Designing a minibinder against a phosphoribosyltransferase

The target is a phosphoribosyltransferase from the TACK group.

Target sequence: MDKGFLVLSWNDIVDLSLELARKIMLSKYVPDAIVAILRGGYIVAKLVSDYLGIEHISTLEIKFYKGIGEKAERPIVISPIVHDLRGKKVLIVDDVADSGRTLQVAIDIVRLHGAKDVRTATLYLKPWSITMPDYYVADTKSWIVFPWEVGEILRELKGRYGSLEEALKQLELEKYYQTNILEKLLKILEAKYT

Starting binder sequence: NKEEFLEKMLEKIEEDFPDNPELIEKFEEILEDLAEEYDDDDPLFILIFISFYIGFLEIVREYEKSGSGKDEEEIYEEVKEYLEEIKKIFRR

Co-folded model of the target and the binder:
């Protein structure tokens, strides 16, 4: 089996998001607004918003581009925050703090928009992250496969293993999905969509 | 408002690097040059200037983390190169 994958079901996401909300609640931090890091962070943010009763969600999307030669990748904002954050307590939500760079960039942007206080929350933390979230549920070194990424990862692994069936076996997806659901997924992924 | 947004960026840089007036002056110089290149009504203004701001912060922090006391001209050169990549991405 492929070592280093952590496959999460939708039920796992609900459980992790409830635990994240519990940690925030116990800290007594009550944000006025949530800033969701697109794309996967929005799903987590919406769940946390619902559980904590925080209705204001703003979004932010950042992409890292590599310059010419061996220059480091640098962040570019491709979808900005469009709501007023002046004087507000803000909670930034993402799914995982991997490099930690997106989280730091988001903190800088939220502060530029006038936030009075900023805290950060993720479901997962990688040990090499340069930014420690104020709240997180678990850490891992594994490649996390979120349920909203299963199509993306299967296409990636198809190239490595030669077939979607082998990719499915390497992720052991039959442990997380019923056979009829996997059959539907494979039919969609095999179709010529043009 | 373009002018208010640029003033906010400068205020945040001054707050973050209060003991480095040379760095603040270089940031302001680049910001002013960039502001002359883009009309007030350019729809890409916010994306370009926020991207410049966050990239500047990231570059400076990396130099400070290295512990080298690196030449501020090296910082300036990297910032200029990064800014050219922003312009390419937005086709300016």

All structures and binding outcomes here are computed predictions rather than measurements.

1. The starting binder is the first reference, meaning the best design so far. Its I59 packs against target R74, and its E62 forms a salt bridge with the same arginine. Are I59W and E62W together expected to raise or lower affinity? They are expected to lower it sharply, so the reference stands. The binder can no longer be placed reliably on the target. Two bulky rings probably crowd R74 while depriving it of a negative partner.

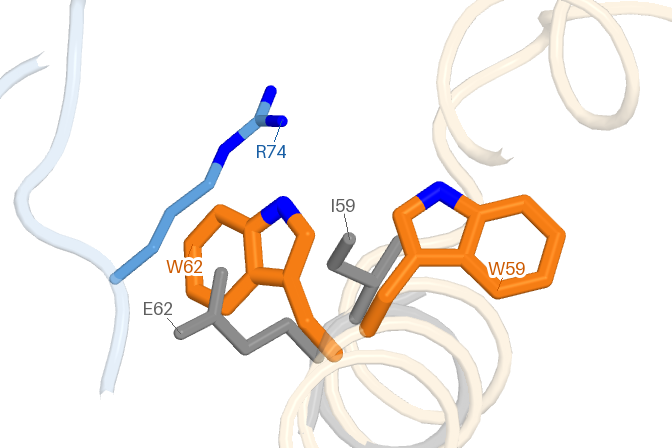
Binder replacements I59W and E62W are shown beside target R74, with old side chains gray, new ones orange and target residues blue. Each close-up shows one of several predicted models, with close polar atoms joined by dashes; the description keeps to bonds found in a majority of the models.

2. Binder L57 rests against target D108, E58 pairs with target R74 and R101 and touches P75, and E62 also pairs with R74. Does the L57F, E58D, E62Q design show higher predicted affinity than the reference? No, it is much lower. Binder D58 keeps target P75 and R101, but neither D58 nor Q62 bridges to R74, and F57 finds no stable partner. Binder M9 also leaves target L112. Shortening one acid and neutralizing another plausibly leaves R74 poorly compensated.

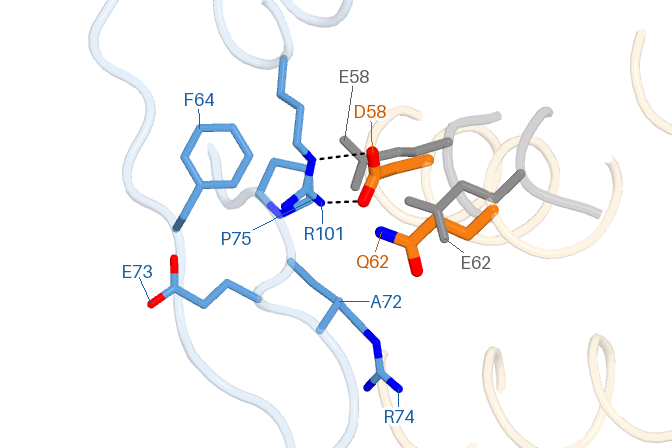
Binder replacements E58D and E62Q are shown with target R74, P75 and R101.

3. Binder K65 has no lasting target contact, E78 pairs with target R74, and I89 lies against target Y65 and I76. Should K65I, E78D and I89V be kept or tossed? Toss them; predicted binding worsens. Binder D78 pairs with target K71 instead, V89 keeps the same neighbors, and I65 remains unengaged. The shorter side chains may cost both charge pairing at R74 and snug packing.

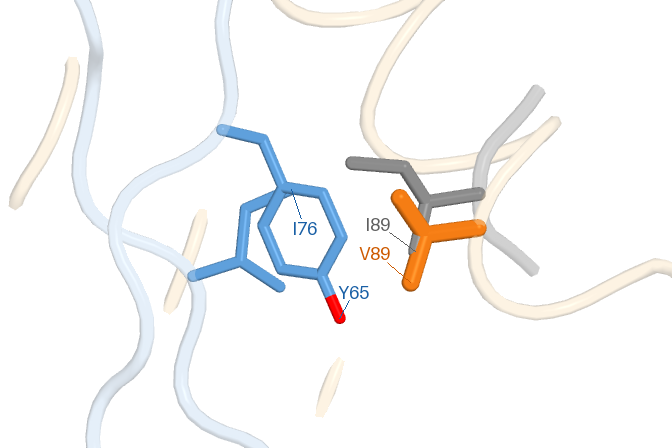
Binder replacement I89V is shown with target Y65 and I76.

4. Binder K8 lies against target L112, I46 grazes target P80, and E85 meets target G67. Do K8R, I46L and E85L improve complementarity? Yes, predicted binding improves, and this design becomes the reference. Binder R8 adds a hydrogen bond to the backbone of target L112, despite the like charge of target R86 nearby. Binder L46 settles onto target P80, and L85 reaches target Y65 as well as G67. Any of these contacts could contribute, as could removing the charge at binder position 85.

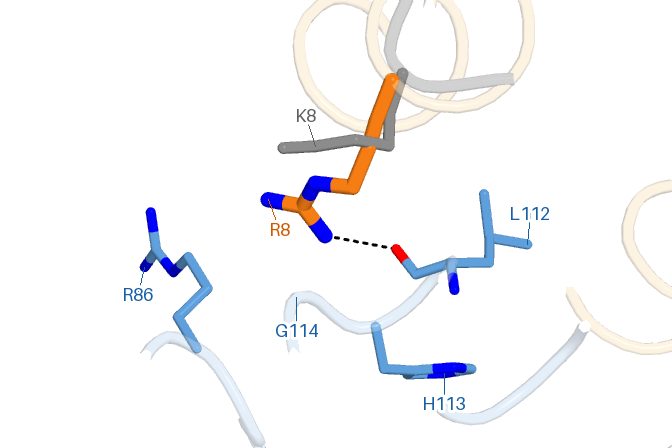
Binder replacement K8R is shown with target R86 and L112.

5. Binder E4 forms a salt bridge with target R86, M9 touches target L112, and L85 covers target Y65 and G67. Is the E4K, M9Q, L85F design predicted to outperform the reference? No, it falls far short. Binder F85 adds target K66 and I76, and Q9 still meets L112, but K4 loses the bridge. Binder R8, L47 and Y53 also lose some packing. Charge reversal near R86 and a polar amide beside L112 may outweigh the ring's wider reach.

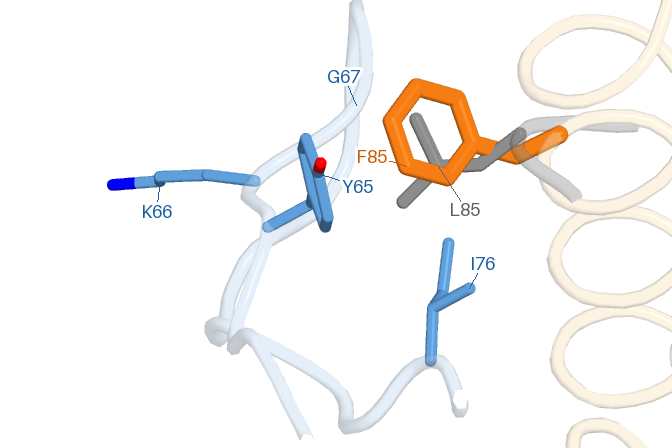
Binder replacement L85F is shown with target Y65, K66, G67 and I76.

6. Binder L47 contacts target V77, I78 and P80; Y53 contacts target D108 and L112; and I54 sits among target P75, V105 and I109. Is predicted binding enhanced by L47D, Y53W and I54K? No, it is greatly diminished. No dependable arrangement of the complex emerges. A likely cause is that two charged groups would have to shed water to lie against a nonpolar surface.

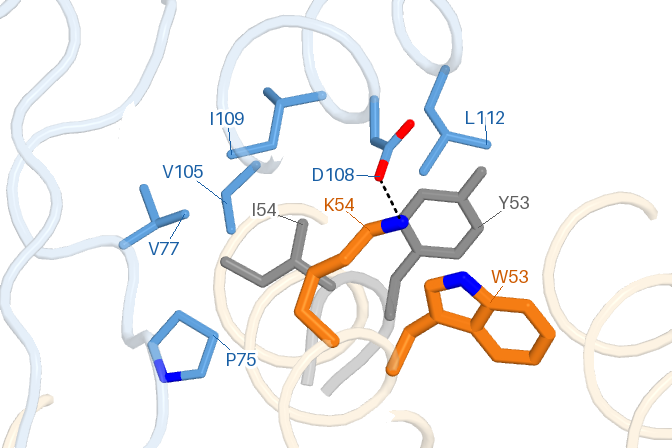
Binder replacements I54K and Y53W are shown with target P75, V105, D108, I109 and L112.

7. Binder E58 bridges to target R74 and R101 and touches P75, while E81 has no regular partner on the target. Are E58M and E81M expected to strengthen or weaken binding? They are expected to do neither, and the reference stays. Binder M58 packs against target F64 and P75, M81 meets target G69 and E70, and Y82 gains a backbone hydrogen bond with target E70. These gains may offset the lost salt bridges.

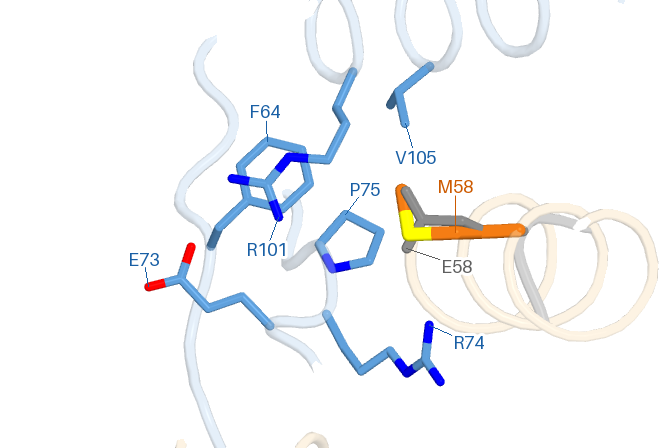
Binder replacement E58M is shown with target F64, R74, P75 and R101.

8. Binder L47 lies over target V77, I78 and P80, while E62 and E78 pair with target R74. Does the L47W, E62W, E78R design show enhanced affinity? No, its computed affinity is far lower. Binder W47 hydrogen-bonds to the backbone of target I78, but W62 is disengaged and R78 only brushes R74. Even the unchanged binder E58 loses its bridge to R74, suggesting that dismantling this acidic cluster is costly.

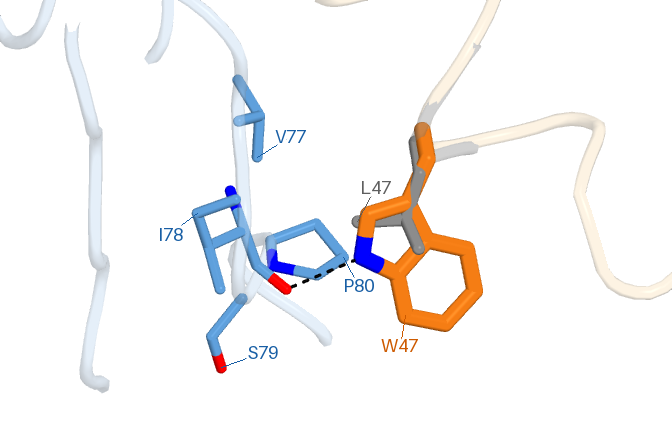
Binder replacement L47W is shown with target V77, I78 and P80.

9. Binder I59 leans on target R74, and binder E81 makes no consistent contact. Are I59E and E81D worth keeping? No, toss them; modelled binding worsens. Binder E59 gains a salt bridge to R74 and D81 stays free, while F5 and R8 lose packing against target L112, and Y53 against target D108. With acids already around it, R74 may benefit more from a nonpolar neighbor than from another charge.

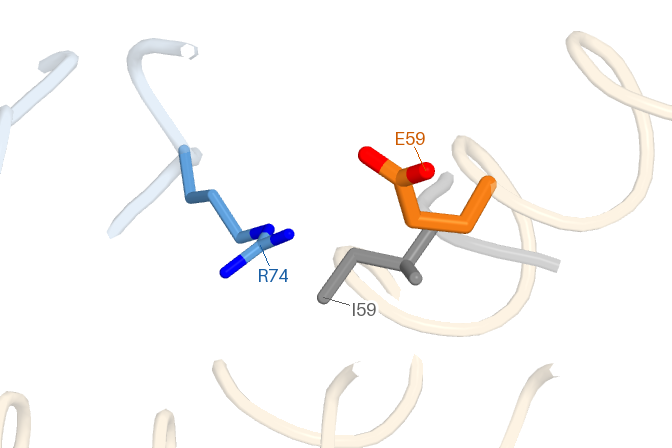
Binder replacement I59E is shown with target R74.

10. Binder E62 pairs with target R74, and L85 touches target Y65 and G67. Do E62Q and L85I improve the fit at the interface? No, predicted binding worsens. Binder Q62 offers R74 a neutral hydrogen bond in place of the salt bridge, and I85 loses Y65. Weaker attraction to R74 is a plausible cause, although the two replacements are not tested separately.

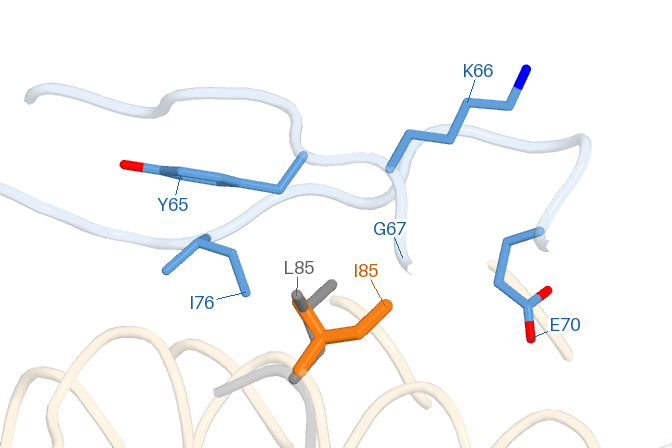
Binder replacement L85I is shown with target Y65 and G67.

11. Binder L47 packs against target V77, I78 and P80. Binder Y82 touches target R74 and I76 and hydrogen-bonds to the backbone of P75. Is it fair to say that the L47N, Y82H design outperforms the reference? Yes, it is predicted to bind better and becomes the new reference. Binder N47 hydrogen-bonds to the backbone of target V77 and I78 while still touching P80, and H82 preserves the tyrosine's contacts. A small neutral amide seems well suited to this exposed strand, though the histidine may share the credit.

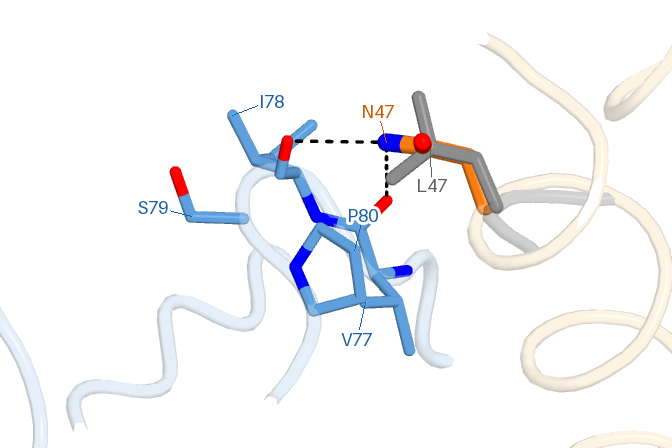
Binder replacement L47N is shown with target V77, I78 and P80.

12. Binder E32 has no persistent target contact, and I50 rests on target V77 and I109. Is binding enhanced by E32N and I50L? No, it is predicted to be essentially unaltered, and neither is adopted. Binder N32 stays unengaged, while L50 keeps V77 and trades target I109 for H113, apparently an even exchange.

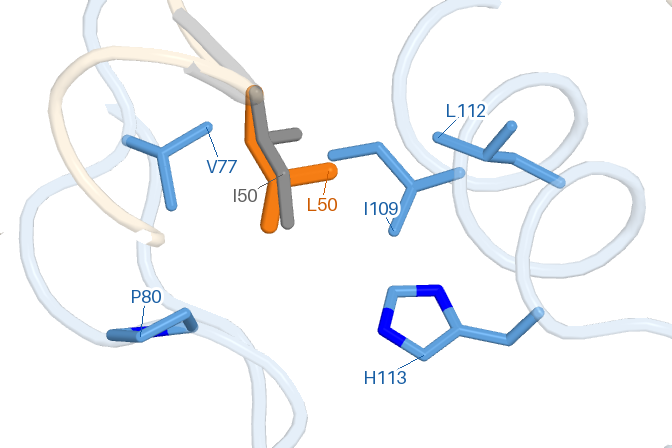
Binder replacement I50L is shown with target V77, I109 and H113.

13. Binder R8 and M9 both touch target L112, with R8 also bonding to its backbone, and I89 meets target Y65 and I76. Are R8V, M9A and I89V expected to enhance or reduce affinity? They are expected to reduce it. Binder V8 still touches L112 but loses the hydrogen bond, A9 hardly reaches it, and V89 retains its partners. Three smaller side chains probably cover the target less closely.

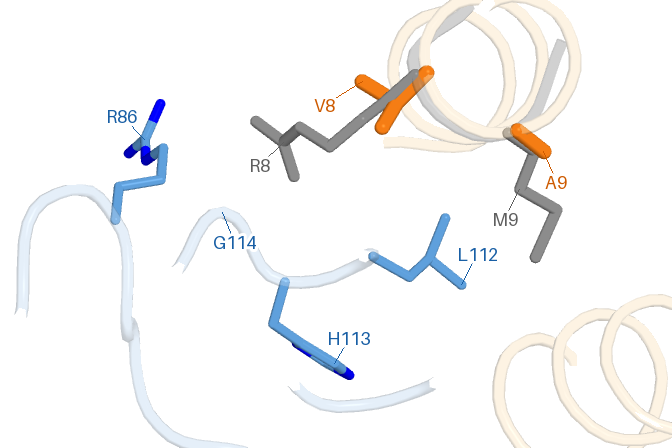
Binder replacements R8V and M9A are shown with target R86 and L112.

14. Binder E74 skims target K71, while H82 contacts target R74 and I76 and bonds to the P75 backbone. Does the E74W, H82Q design show greater predicted affinity? No, it is comparable, so the reference holds. Binder W74 only grazes target R74, and Q82 keeps R74 alone. Binder L85 picks up target I76, which may compensate, and the hydrogen bond to P75 appears dispensable.

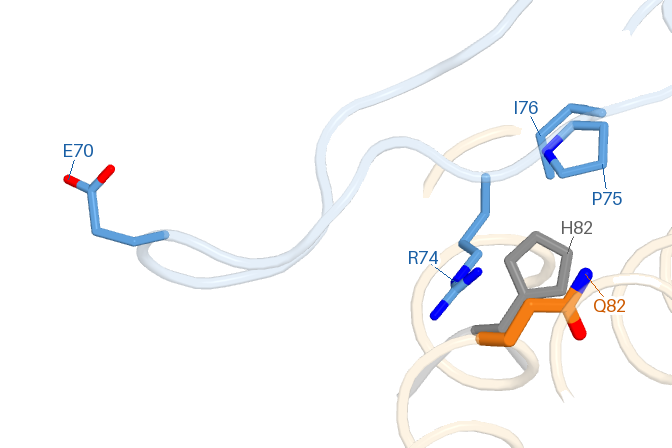
Binder replacement H82Q is shown with target R74, P75 and I76.

15. Binder R8 packs and hydrogen-bonds at target L112, K12 lightly touches target R111 and L112, and R61 pairs with target D108. Should R8Q, K12D and R61Y stay or go? They go; predicted binding worsens. Binder Q8 and D12 make only glancing contact, Y61 has no stable partner, and H82 loses its bond to target P75. Losing both arginines likely loosens the hold on the target helix bearing D108 and L112.

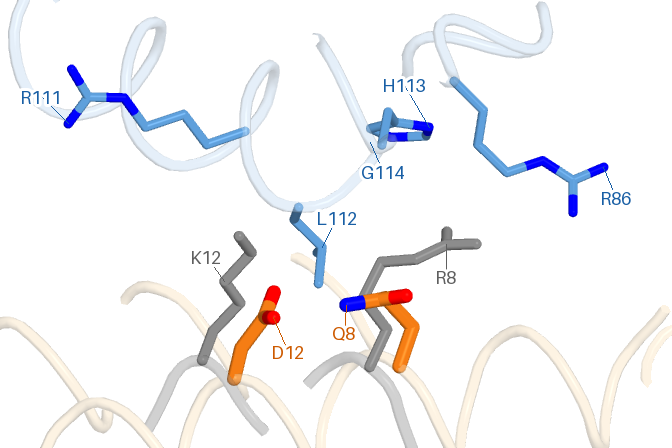
Binder replacements R8Q and K12D are shown with target R86, R111 and L112.

16. Binder K12 just reaches target R111 and L112, and L46 sits on target P80. Do K12H and L46K improve complementarity? No, predicted binding is unchanged, as is the reference. Binder H12 packs against L112, while K46 keeps P80 and hydrogen-bonds to target H113 and the backbone of I81. The contacts do not explain why these additions bring no gain.

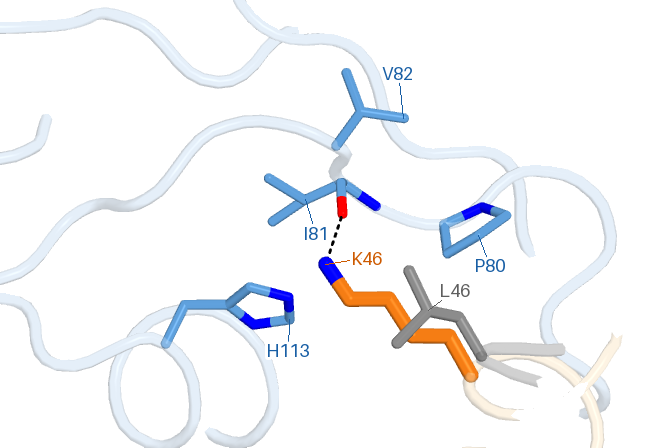
Binder replacement L46K is shown with target P80, I81 and H113.

17. Binder M9 touches target L112, E58 engages target R74, R101 and P75, and I89 meets target Y65 and I76. Is the M9Y, E58M, I89M design predicted to outperform the reference? No, it underperforms. Binder Y9 keeps L112 but F5 loses it, M58 touches R74 and P75 without salt bridges, and M89 loses I76. Since E58M is tolerated in design 7, the cost may lie with its companions here or with the absence of E81M.

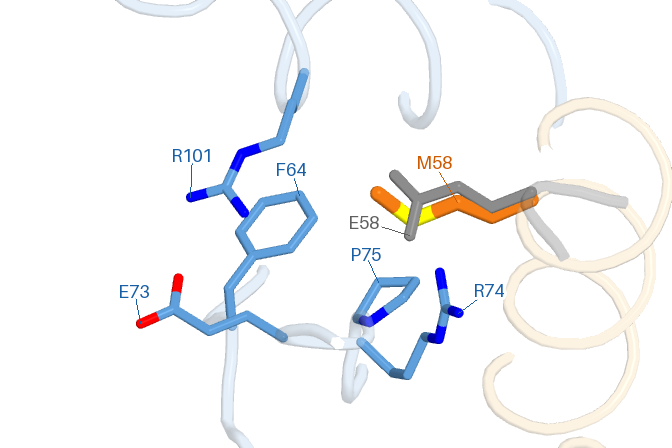
Binder replacement E58M is shown with target R74, P75 and R101.

18. Binder Y63 scarcely contacts target K71, and L85 lies against target Y65 and G67. Is predicted binding enhanced by Y63I and L85Q? No, it is about the same, and the reference remains. Binder I63 has no lasting contact, Q85 meets target G67 and E70, and binder E78, E81 and H82 gain contacts along the same target loop. These may make up for losing the contact with Y65.

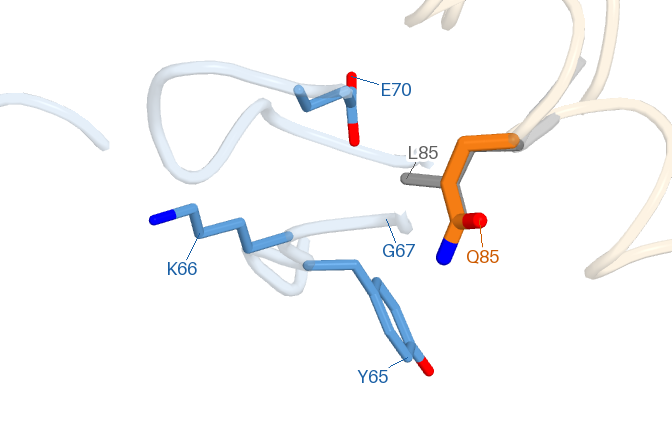
Binder replacement L85Q is shown with target Y65, G67 and E70.

The best design overall is design 11, which carries K8R, I46L, L47N, Y82H and E85L. It is predicted to bind far better than the starting binder, and its interface is modelled with confidence.

Final binder sequence: NKEEFLERMLEKIEEDFPDNPELIEKFEEILEDLAEEYDDDDPLFLNIFISFYIGFLEIVREYEKSGSGKDEEEIYEEVKEHLELIKKIFRR

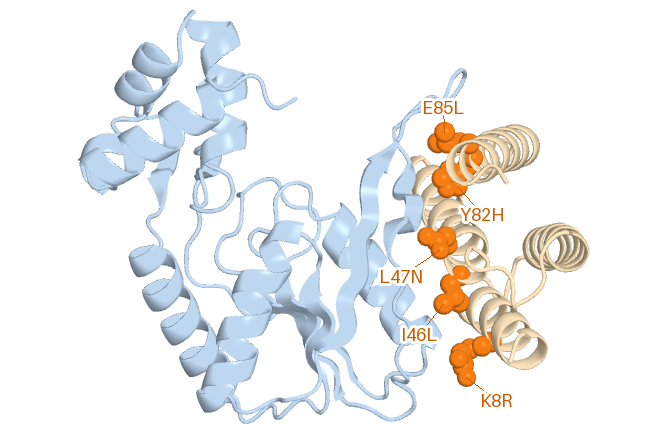
The whole final complex is shown with the target pale blue, the binder pale orange and the side chains that differ from the start as orange spheres.

The predictions favor a nonpolar center, with binder I50 and I54 against target P75, V77, V105 and I109, and binder I86, I89 and F90 around target I76. Beside it, they favor small neutral polar side chains, binder N47 and S51, that hydrogen-bond to the target strand at V77 and I78.

Around target R74, they favor binder I59 and the glutamates E58, E62 and E78. Every design that replaces E62 fares worse, whereas E58 can give way to methionine in one setting. On the target helix, binder R61 pairs with D108, and binder F5, R8, M9 and Y53 cover L112, while binder E4 pairs with nearby target R86. There is more latitude at binder positions 46 (leucine or lysine), 50 (isoleucine or leucine), 82 (histidine or glutamine) and 85 (leucine or glutamine).

The predictions disfavor charges at binder positions 47 and 54, tryptophan at 47, 59 or 62, charge reversal at 4 or 78, and giving up R8, M9 or I89. Because every design combines replacements, these preferences for single positions remain inferences.